The starting design is a 78-residue minibinder whose three helices lie against a mostly helical surface of dephospho-CoA kinase from an unclassified Bacteroidota bacterium. All structures and outcomes here are computed predictions, and real binding may differ.

Target sequence: MLRIGLTGGIGSGKTTVAKIFAKLNVPIFYGDDEAKKILISNNVKQMLKEEWGEEVFYDNKDVNKAALANIVFNDVVELQKLNGIIHPELLNEFDKWAIDKENEGYKYVILEAAILFEAGFQAFVNKTICVSATDEERIERVLKRDKATREQVISRMKNQWPQKKVIEISDYEIKNSSSDMILETIANLHNLFLN

Starting binder sequence: MSEAEQIADAMIKYFAFVLEEVKKASKEDREELFEEYKSDFLFNSKIFFDPGDEDEEEAFDLPMEAATEAKDLVEELL

This is the structural model for those sequences.
């Protein structure tokens, strides 16, 4: 079974592409959402408690994210410890989920993440797709969607890897410059991954 | 300070520690080491911020700008 990584920079339309694959009955693992669930899992909470104690929890046993941030961003070793807790658990959850989907007869699955390469999630997948659009299309979409200024949108784009770099290292590109082109491209990739 | 602002402040300070560690490395290793520490940062950022929340996205801009500024400083050390 193929494991496909789906990424795209701010304003590219990655969420639209993911929704279309989901309507084609493709299982999607939303990496960003699943990483948040890992943090609040009983297994991870126990590991956090063993490493940093009660200080990183509220009285109700919820994780105190501000306290945790103040500890783990205090030096490179502390952040490596957190990564060493979360990364193996996220990989294990994705692997278990993917095995279940293979046993259910699915031919491929998608791991969706906004900063797939920047965060190292490509290590979990066999092939990658970059959803792209022109810089002006990306800016326009964000300006219509968000109460951001053009300068804020450009700054956010600069904080991600350049789209050209992400396209060059991805196995496939979906150009989101026309909805008709996007549907045909998705259908072609869908047929490719089924075989 | 809001929770998001406290988290952002901690994340900004991280890059001062990254620069300290990178300076200890040989010139040949500095860029690779910086990218490794930034990858740890980016991976774990997903736990602390929801990029779909407007307030959290705005609070995340400053830590990401700090990452960019730190990279520029590493390049000056090469």
């Amino acid at each position: 079974m193929l494991r496909i990584g789906l990424t795209g920079g701010i304003g590219s339309g990655k969420t639209t592409v993911a929704k279309i694959f989901a309507k084609l009955n493709v299982p999607i693992f939303y990496g960003d959402d699943e990483a948040k669930k890992i943090l609040i899992s009983n297994n991870v909470k126990q590991m956090l408690k063993e490493e940093w104690g009660e200080e990183v929890f509220y009285d109700n046993k919820d994780v105190n994210k501000a306290a945790l941030a103040n500890i783990v961003f205090n030096d490179v070793v502390e952040l490596q410890k957190l990564n060493g807790i979360i990364h193996p658990e996220l990989l294990n959850e994705f692997d278990k989920w993917a095995i279940d989907k293979e046993n259910e007869g699915y031919k491929y699955v998608i791991l969706e993440a906004a900063i797939l390469f920047e965060a190292g999630f490509q290590a979990f997948v066999n092939k990658t797709i970059c959803v792209s659009a022109t810089d002006e299309e990306r800016i326009e979409r964000v300006l219509k969607r968000d109460k951001a200024t053009r300068e804020q949108v450009i700054s956010r784009m600069k904080n991600q890897w350049p789209q050209k770099k992400v396209i060059e290292i991805s196995d496939y590109e979906i150009k989101n410059s026309s909805s008709d082109m996007i549907l045909e491209t998705i259908a072609n990739l869908h047929n490719l991954f089924l075989n | 300070m809001s929770e998001a602002e406290q988290i952002a402040d901690a994340m900004i300070k991280y890059f001062a520690f990254v620069l300290e560690e990178v300076k200890k490395a040989s010139k040949e290793d500095r860029e690779e080491l910086f990218e490794e520490y930034k990858s740890d940062f980016l991976f774990n950022s997903k736990i602390f911020f929801d990029p779909g929340d407007e307030d959290e996205e705005e609070a995340f801009d400053l830590p990401m700008e700090a990452a960019t500024e730190a990279k520029d400083l590493v390049e000056e050390l090469l």

The binder's first helix runs along target Ala66, Ala69 and Phe73. Its second meets nonpolar residues including target Leu39, Leu79 and Ile86, and its third reaches target Arg156 and Asn159. Each trial alters the running best, and only improvements carry forward.

## Trial 1: Phe43

Binder Phe43 sits among target Ile86, His87, Leu90 and Phe121. What is the predicted effect on binding of changing phenylalanine 43 to tyrosine?

Negative. The ring trades target Leu90 for Ala119, and its added hydroxyl probably suits this largely nonpolar pocket poorly.

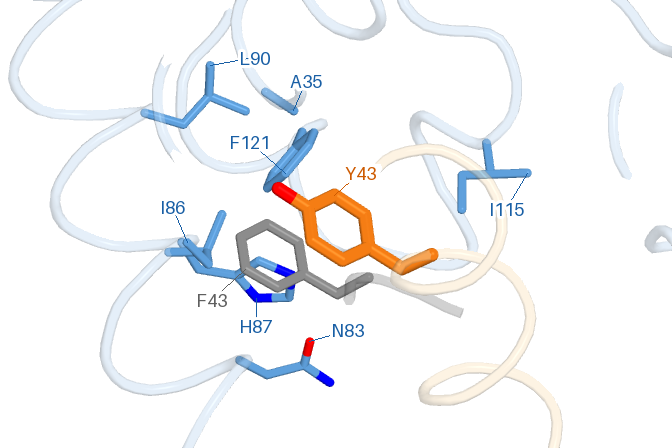
Phenylalanine 43 (gray) to tyrosine (orange), with target residues including Ile86, His87 and Phe121 in blue. Throughout, dashed lines are the polar contacts of just the one model drawn; a bond that most other predictions lack is treated as absent in the text.

## Trial 2: Asn44

Binder Asn44 rests against target Leu79. Would you agree that changing asparagine 44 to glutamate makes a better binder?

The prediction disagrees: binding is far worse. The binder cannot be placed reliably, perhaps because burying a charge beside a leucine is costly.

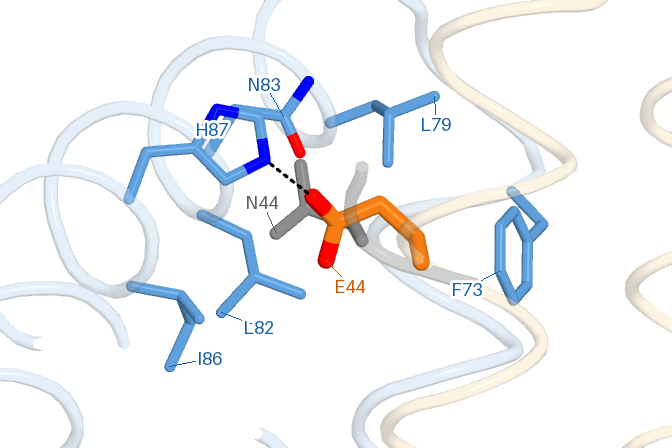
Asparagine 44 to glutamate, with target Phe73, Leu79 and Asn83.

## Trial 3: Ile7 and Glu65

Binder Ile7 lies against target Lys65, Ala66 and Ala69, while binder Glu65 grazes target Ser155. Is isoleucine 7 to glutamate, with glutamate 65 to lysine, a gain, a loss or a wash?

A large predicted loss, leaving the binder's position uncertain. Putting a charge into a nonpolar contact is a plausible cause, but either substitution could be responsible.

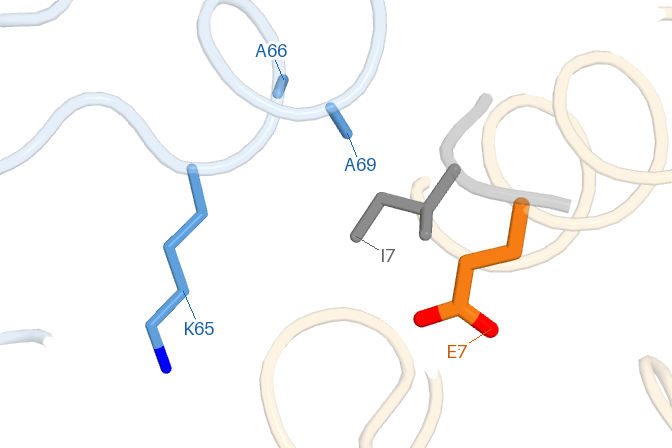
Isoleucine 7 to glutamate, with target Lys65, Ala66 and Ala69.

## Trial 4: Phe49

Phe49, in a binder loop, only brushes target Lys36. Would changing phenylalanine 49 to aspartate hurt binding?

No, little effect is expected. Asp49 forms a salt bridge with that lysine, but water may compete well enough to cancel the benefit.

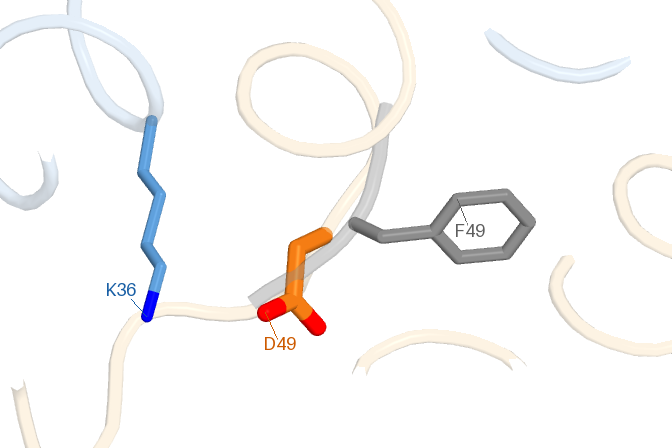
Phenylalanine 49 to aspartate, with target Lys36.

## Trial 5: Phe43 and Lys46

Binder Phe43 occupies the pocket by target Phe121, and binder Lys46 touches target Asp32. How do phenylalanine 43 to isoleucine and lysine 46 to glutamate together affect complex formation?

They are predicted to leave it about the same. Ile43 meets target His87, Ile115 and Ala119, while Glu46 sits near the like-charged target Asp32. Opposing effects may cancel, or both may be small.

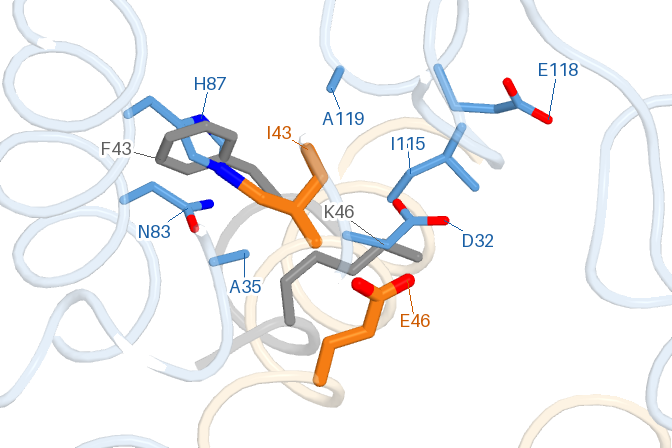
Phenylalanine 43 to isoleucine and lysine 46 to glutamate, with target Asp32, His87 and Ile115.

## Trial 6: Tyr37

Tyr37, on the binder's second helix, leans on target Val76. How does changing tyrosine 37 to aspartate affect modelled binding?

Negatively. Asp37 still reaches the valine, but a small charged group is probably a poorer partner for it than an aromatic ring.

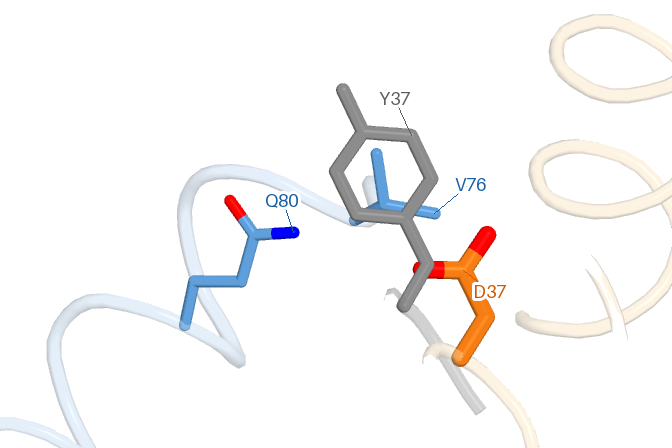
Tyrosine 37 to aspartate, with target Val76 and Gln80.

## Trial 7: Lys38

Neighbouring binder Lys38 has no consistent contact with the target. Suppose someone claims that changing lysine 38 to histidine improves binding: do you agree?

The prediction does, and this becomes the running best. His38 rests against target Asn159 and hydrogen-bonds to it, which likely gives an idle position a role. Hydrogen bonds also appear elsewhere, including from binder Glu36 to target Gln80.

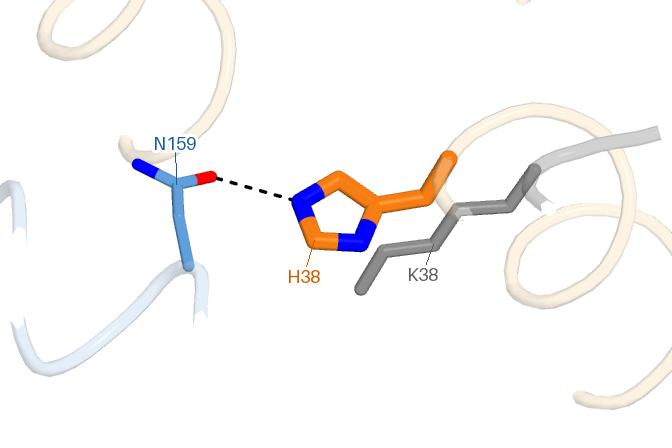
Lysine 38 to histidine, with target Asn159.

## Trial 8: Phe49

The backbone of binder Phe49 now hydrogen-bonds to target Lys36. Does changing phenylalanine 49 to glutamine bring a gain, a loss or neither?

Neither, by prediction. Gln49 touches and hydrogen-bonds to the same lysine, apparently an even exchange.

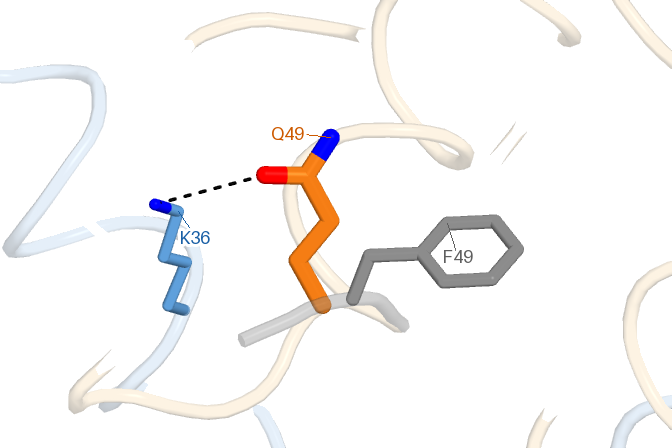
Phenylalanine 49 to glutamine, with target Lys36.

## Trial 9: Ile7

Ile7, on the binder's first helix, covers target Lys65, Ala66 and Ala69. Would changing isoleucine 7 to glutamine weaken its hold?

Yes, it is predicted to hurt. Gln7 keeps the same neighbours, but its polar amide probably matches the alanines less well. The binder's loop also loses contacts with target Lys36.

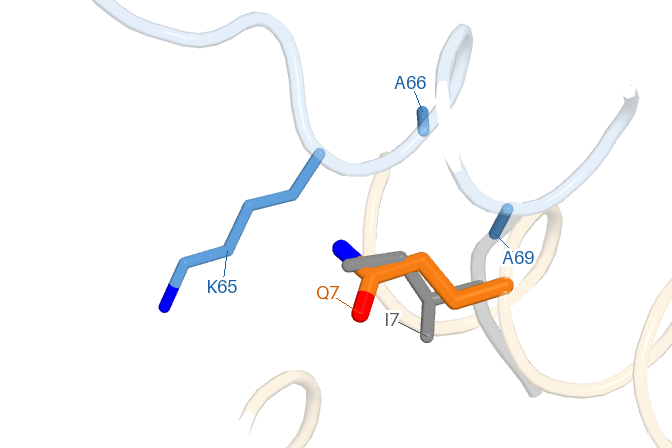
Isoleucine 7 to glutamine, with target Lys65, Ala66 and Ala69.

## Trial 10: Phe48 and Glu65

Binder Phe48 nestles among target Lys65, Leu68, Ala69, Val72, Phe73 and Leu82, and binder Glu65 hydrogen-bonds to target Gln152. What do you expect from phenylalanine 48 to glutamine with glutamate 65 to glutamine?

Complex formation is predicted to be disfavoured. Gln48 shifts to target Leu39 and Ile86, and binder Gln65 loses the hydrogen bond. Emptying the ring's pocket seems the likelier cause, though the substitutions are not separated.

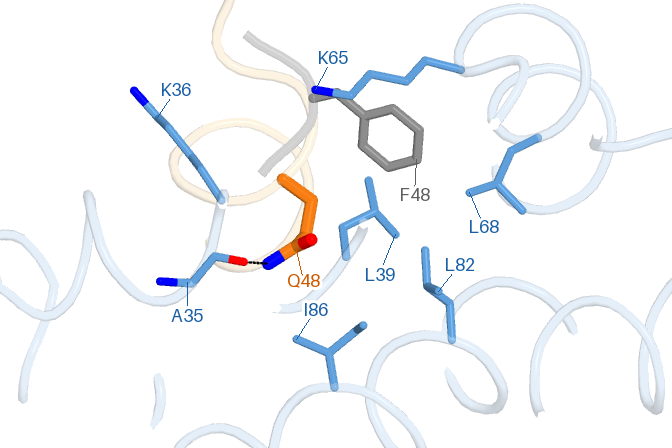
Phenylalanine 48 to glutamine, with target Leu39, Leu68, Leu82 and Ile86.

## Trial 11: Lys46

Lys46, on the binder's second helix, now makes a salt bridge with target Asp32. What is the computed effect on binding of changing lysine 46 to tyrosine?

Positive, so the substitution is kept. Tyr46 gives up the bridge and settles against target Ile115, as does binder Leu42. Covering this nonpolar side chain appears worth more than the charge pair.

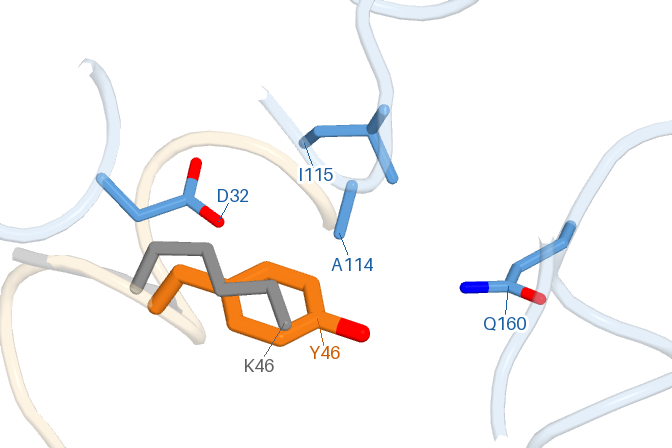
Lysine 46 to tyrosine, with target Asp32 and Ile115.

## Trial 12: Lys13 and Phe41

Binder Lys13 and Phe41 lightly touch target Phe73 and Leu79, respectively. Would you agree that lysine 13 to histidine with phenylalanine 41 to leucine beats the running best?

No, predicted binding is far worse. His13 hydrogen-bonds to target Asn74 and Leu41 meets target Phe73, but contacts with target Ala66, Asn70 and Glu118 are lost. The first helix may sit less snugly.

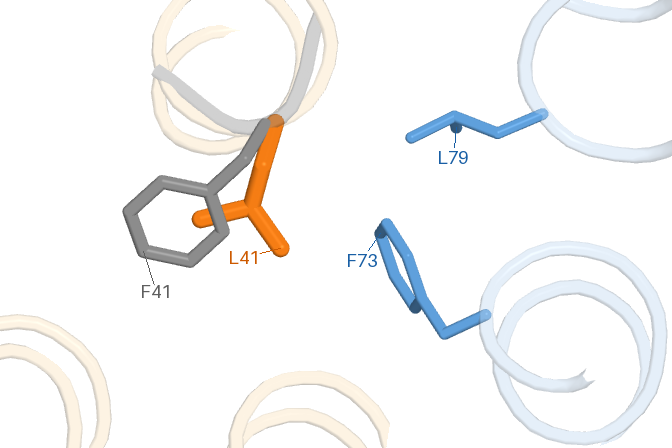
Phenylalanine 41 to leucine, with target Phe73 and Leu79.

## Trial 13: Phe41

Phe41, on the binder's second helix, skims target Leu79. Is phenylalanine 41 to leucine alone a gain, a loss or a wash?

A predicted loss, though milder than the pair's. Leu41 again meets target Phe73, and first-helix contacts with target Ala66 and Asn70 again disappear. The ring may help position the binder's helices.

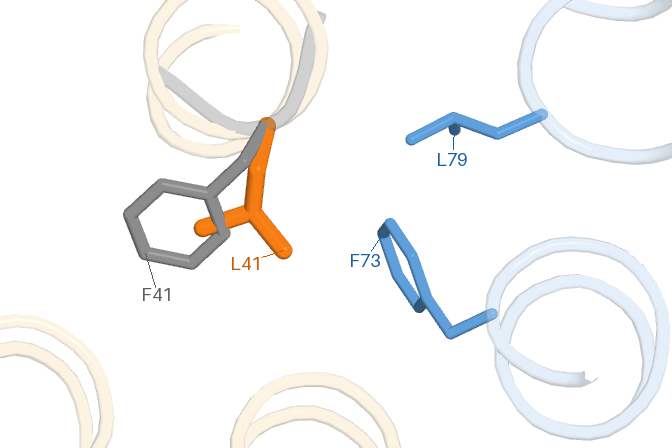
Phenylalanine 41 to leucine, beside target Phe73 and Leu79.

## Trial 14: Phe41 and Thr68

Binder Phe41 still skims target Leu79, while Thr68 on the binder's third helix hydrogen-bonds to target Ser155 and Asn159 and touches Lys158. Would phenylalanine 41 to tyrosine with threonine 68 to valine hurt binding?

No, the pair is predicted to help, and both carry forward. Tyr41 only grazes target Leu79 and Asn159, while Val68 lies against target Ser155 and Lys158 without the hydrogen bonds. These contacts do not explain the gain, and neither substitution can take sole credit.

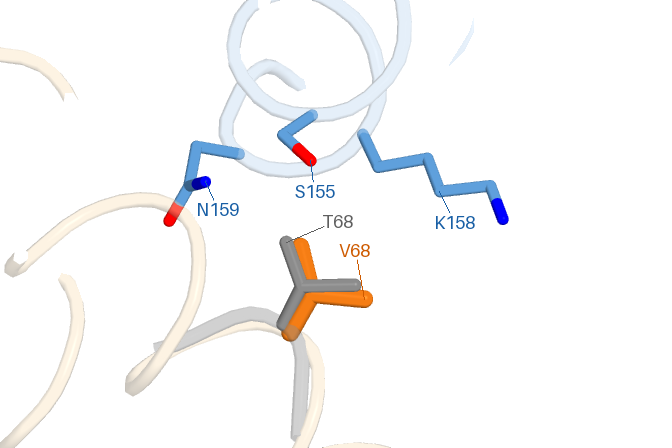
Threonine 68 to valine, with target Ser155, Lys158 and Asn159.

## Trial 15: Tyr41

Binder Tyr41 makes only glancing contact with target Leu79 and Asn159. What happens to complex formation on changing tyrosine 41 to leucine?

It is predicted to be disfavoured. Leu41 reaches target Phe73, and binder Ile7 loses target Ala66 again. This strengthens the inference that position 41 prefers an aromatic ring.

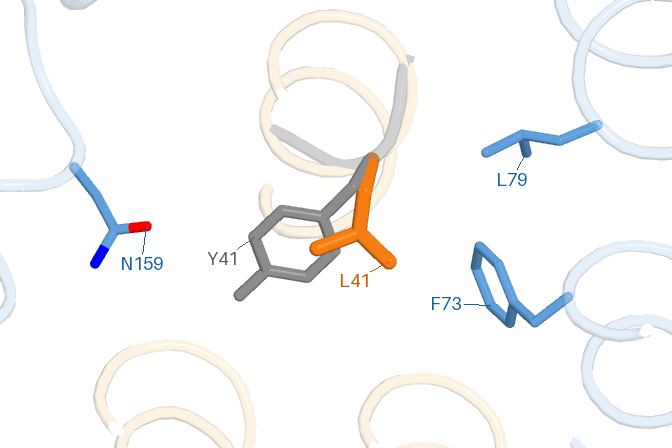
Tyrosine 41 to leucine, with target Phe73, Leu79 and Asn159.

## Trial 16: Lys13

Lys13, on the binder's first helix, just reaches target Phe73. What is the expected effect on binding of changing lysine 13 to arginine?

Neutral. Arg13 hydrogen-bonds to target Asn70, but binder Ser39 loses its bond to the backbone of target Glu118, possibly offsetting that.

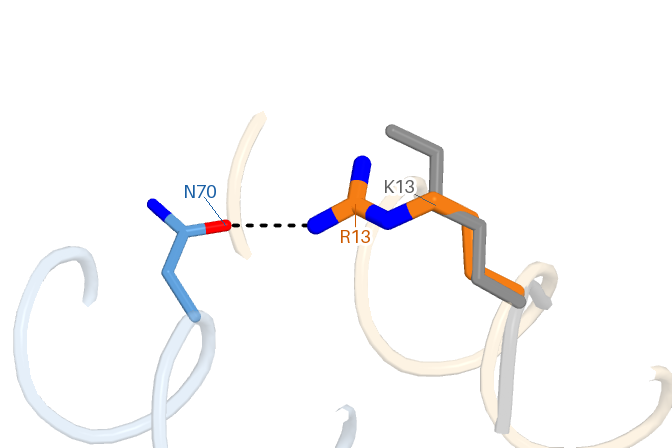
Lysine 13 to arginine, with target Asn70.

## Trial 17: Asn44

Binder Asn44 now touches target Phe73 and Leu79 and hydrogen-bonds to target Asn83. Do you accept the claim that changing asparagine 44 to alanine improves binding?

The prediction finds it about equal. Ala44 keeps only the contact with target Phe73. The hydrogen bond seems dispensable, suggesting that glutamate's earlier trouble comes from charge or size.

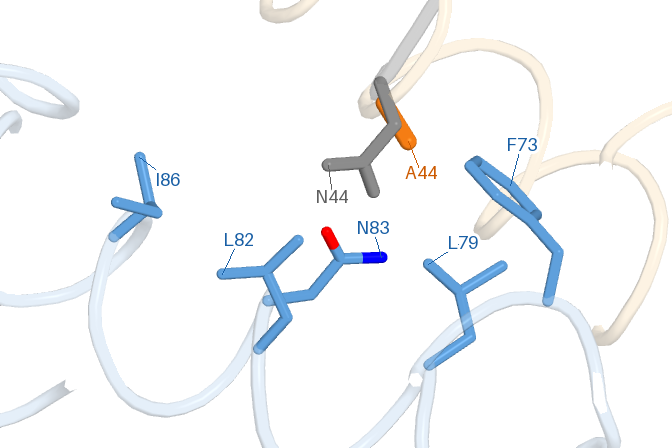
Asparagine 44 to alanine, with target Phe73, Leu79 and Asn83.

## Trial 18: Lys13 and Ile47

Binder Lys13 brushes target Phe73, and binder Ile47 sits against target Ala35, Leu39 and Ile86. Would lysine 13 to histidine with isoleucine 47 to valine hurt binding?

No real effect is predicted. His13 stays marginal, while Val47 keeps its neighbours and adds target Ile38, so a smaller branched side chain appears adequate.

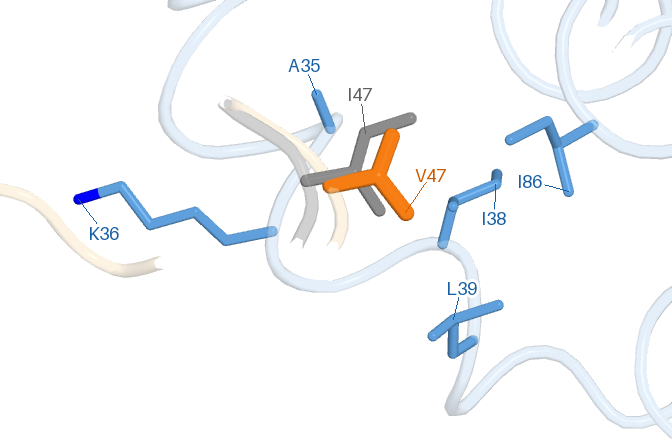
Isoleucine 47 to valine, with target Ala35, Ile38, Leu39 and Ile86.

## What this target wants

The best design comes from trial 14 and carries His38, Tyr41, Tyr46 and Val68. It is predicted to bind far better than the start, with a confidently modelled interface.

Final binder sequence: MSEAEQIADAMIKYFAFVLEEVKKASKEDREELFEEYHSDYLFNSYIFFDPGDEDEEEAFDLPMEAAVEAKDLVEELL

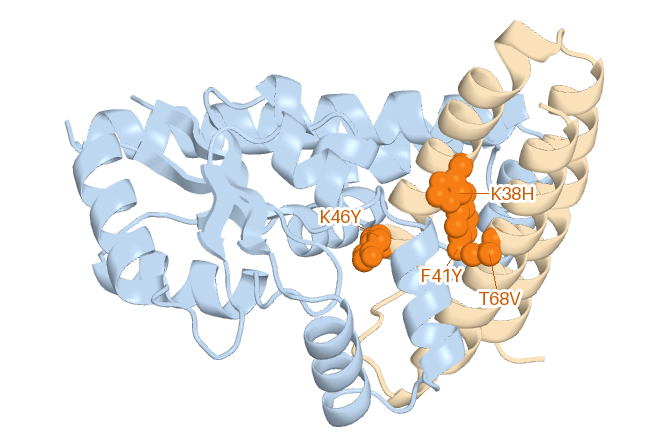
The final complex, with the target pale blue, the binder pale orange and the substituted side chains as orange spheres.

The predictions favour a nonpolar interface centred on the binder's second helix: Phe48 by target Phe73 and Leu82, Phe43 by target Ile86 and Phe121, Tyr37 on target Val76, and Tyr46 on target Ile115. Binder Ile7 extends this along the first helix, and binder position 47 appears to accept isoleucine or valine. They also favour His38 bonding to target Asn159 and an aromatic ring at binder position 41, while the evidence for binder Val68 comes only alongside Tyr41.

They argue against polar replacements at binder position 7 and probably 48, aspartate at 37, leucine at 41, tyrosine at 43 and glutamate at 44, where a small neutral side chain serves. New salt bridges or hydrogen bonds from binder positions 13 and 49 bring no predicted gain.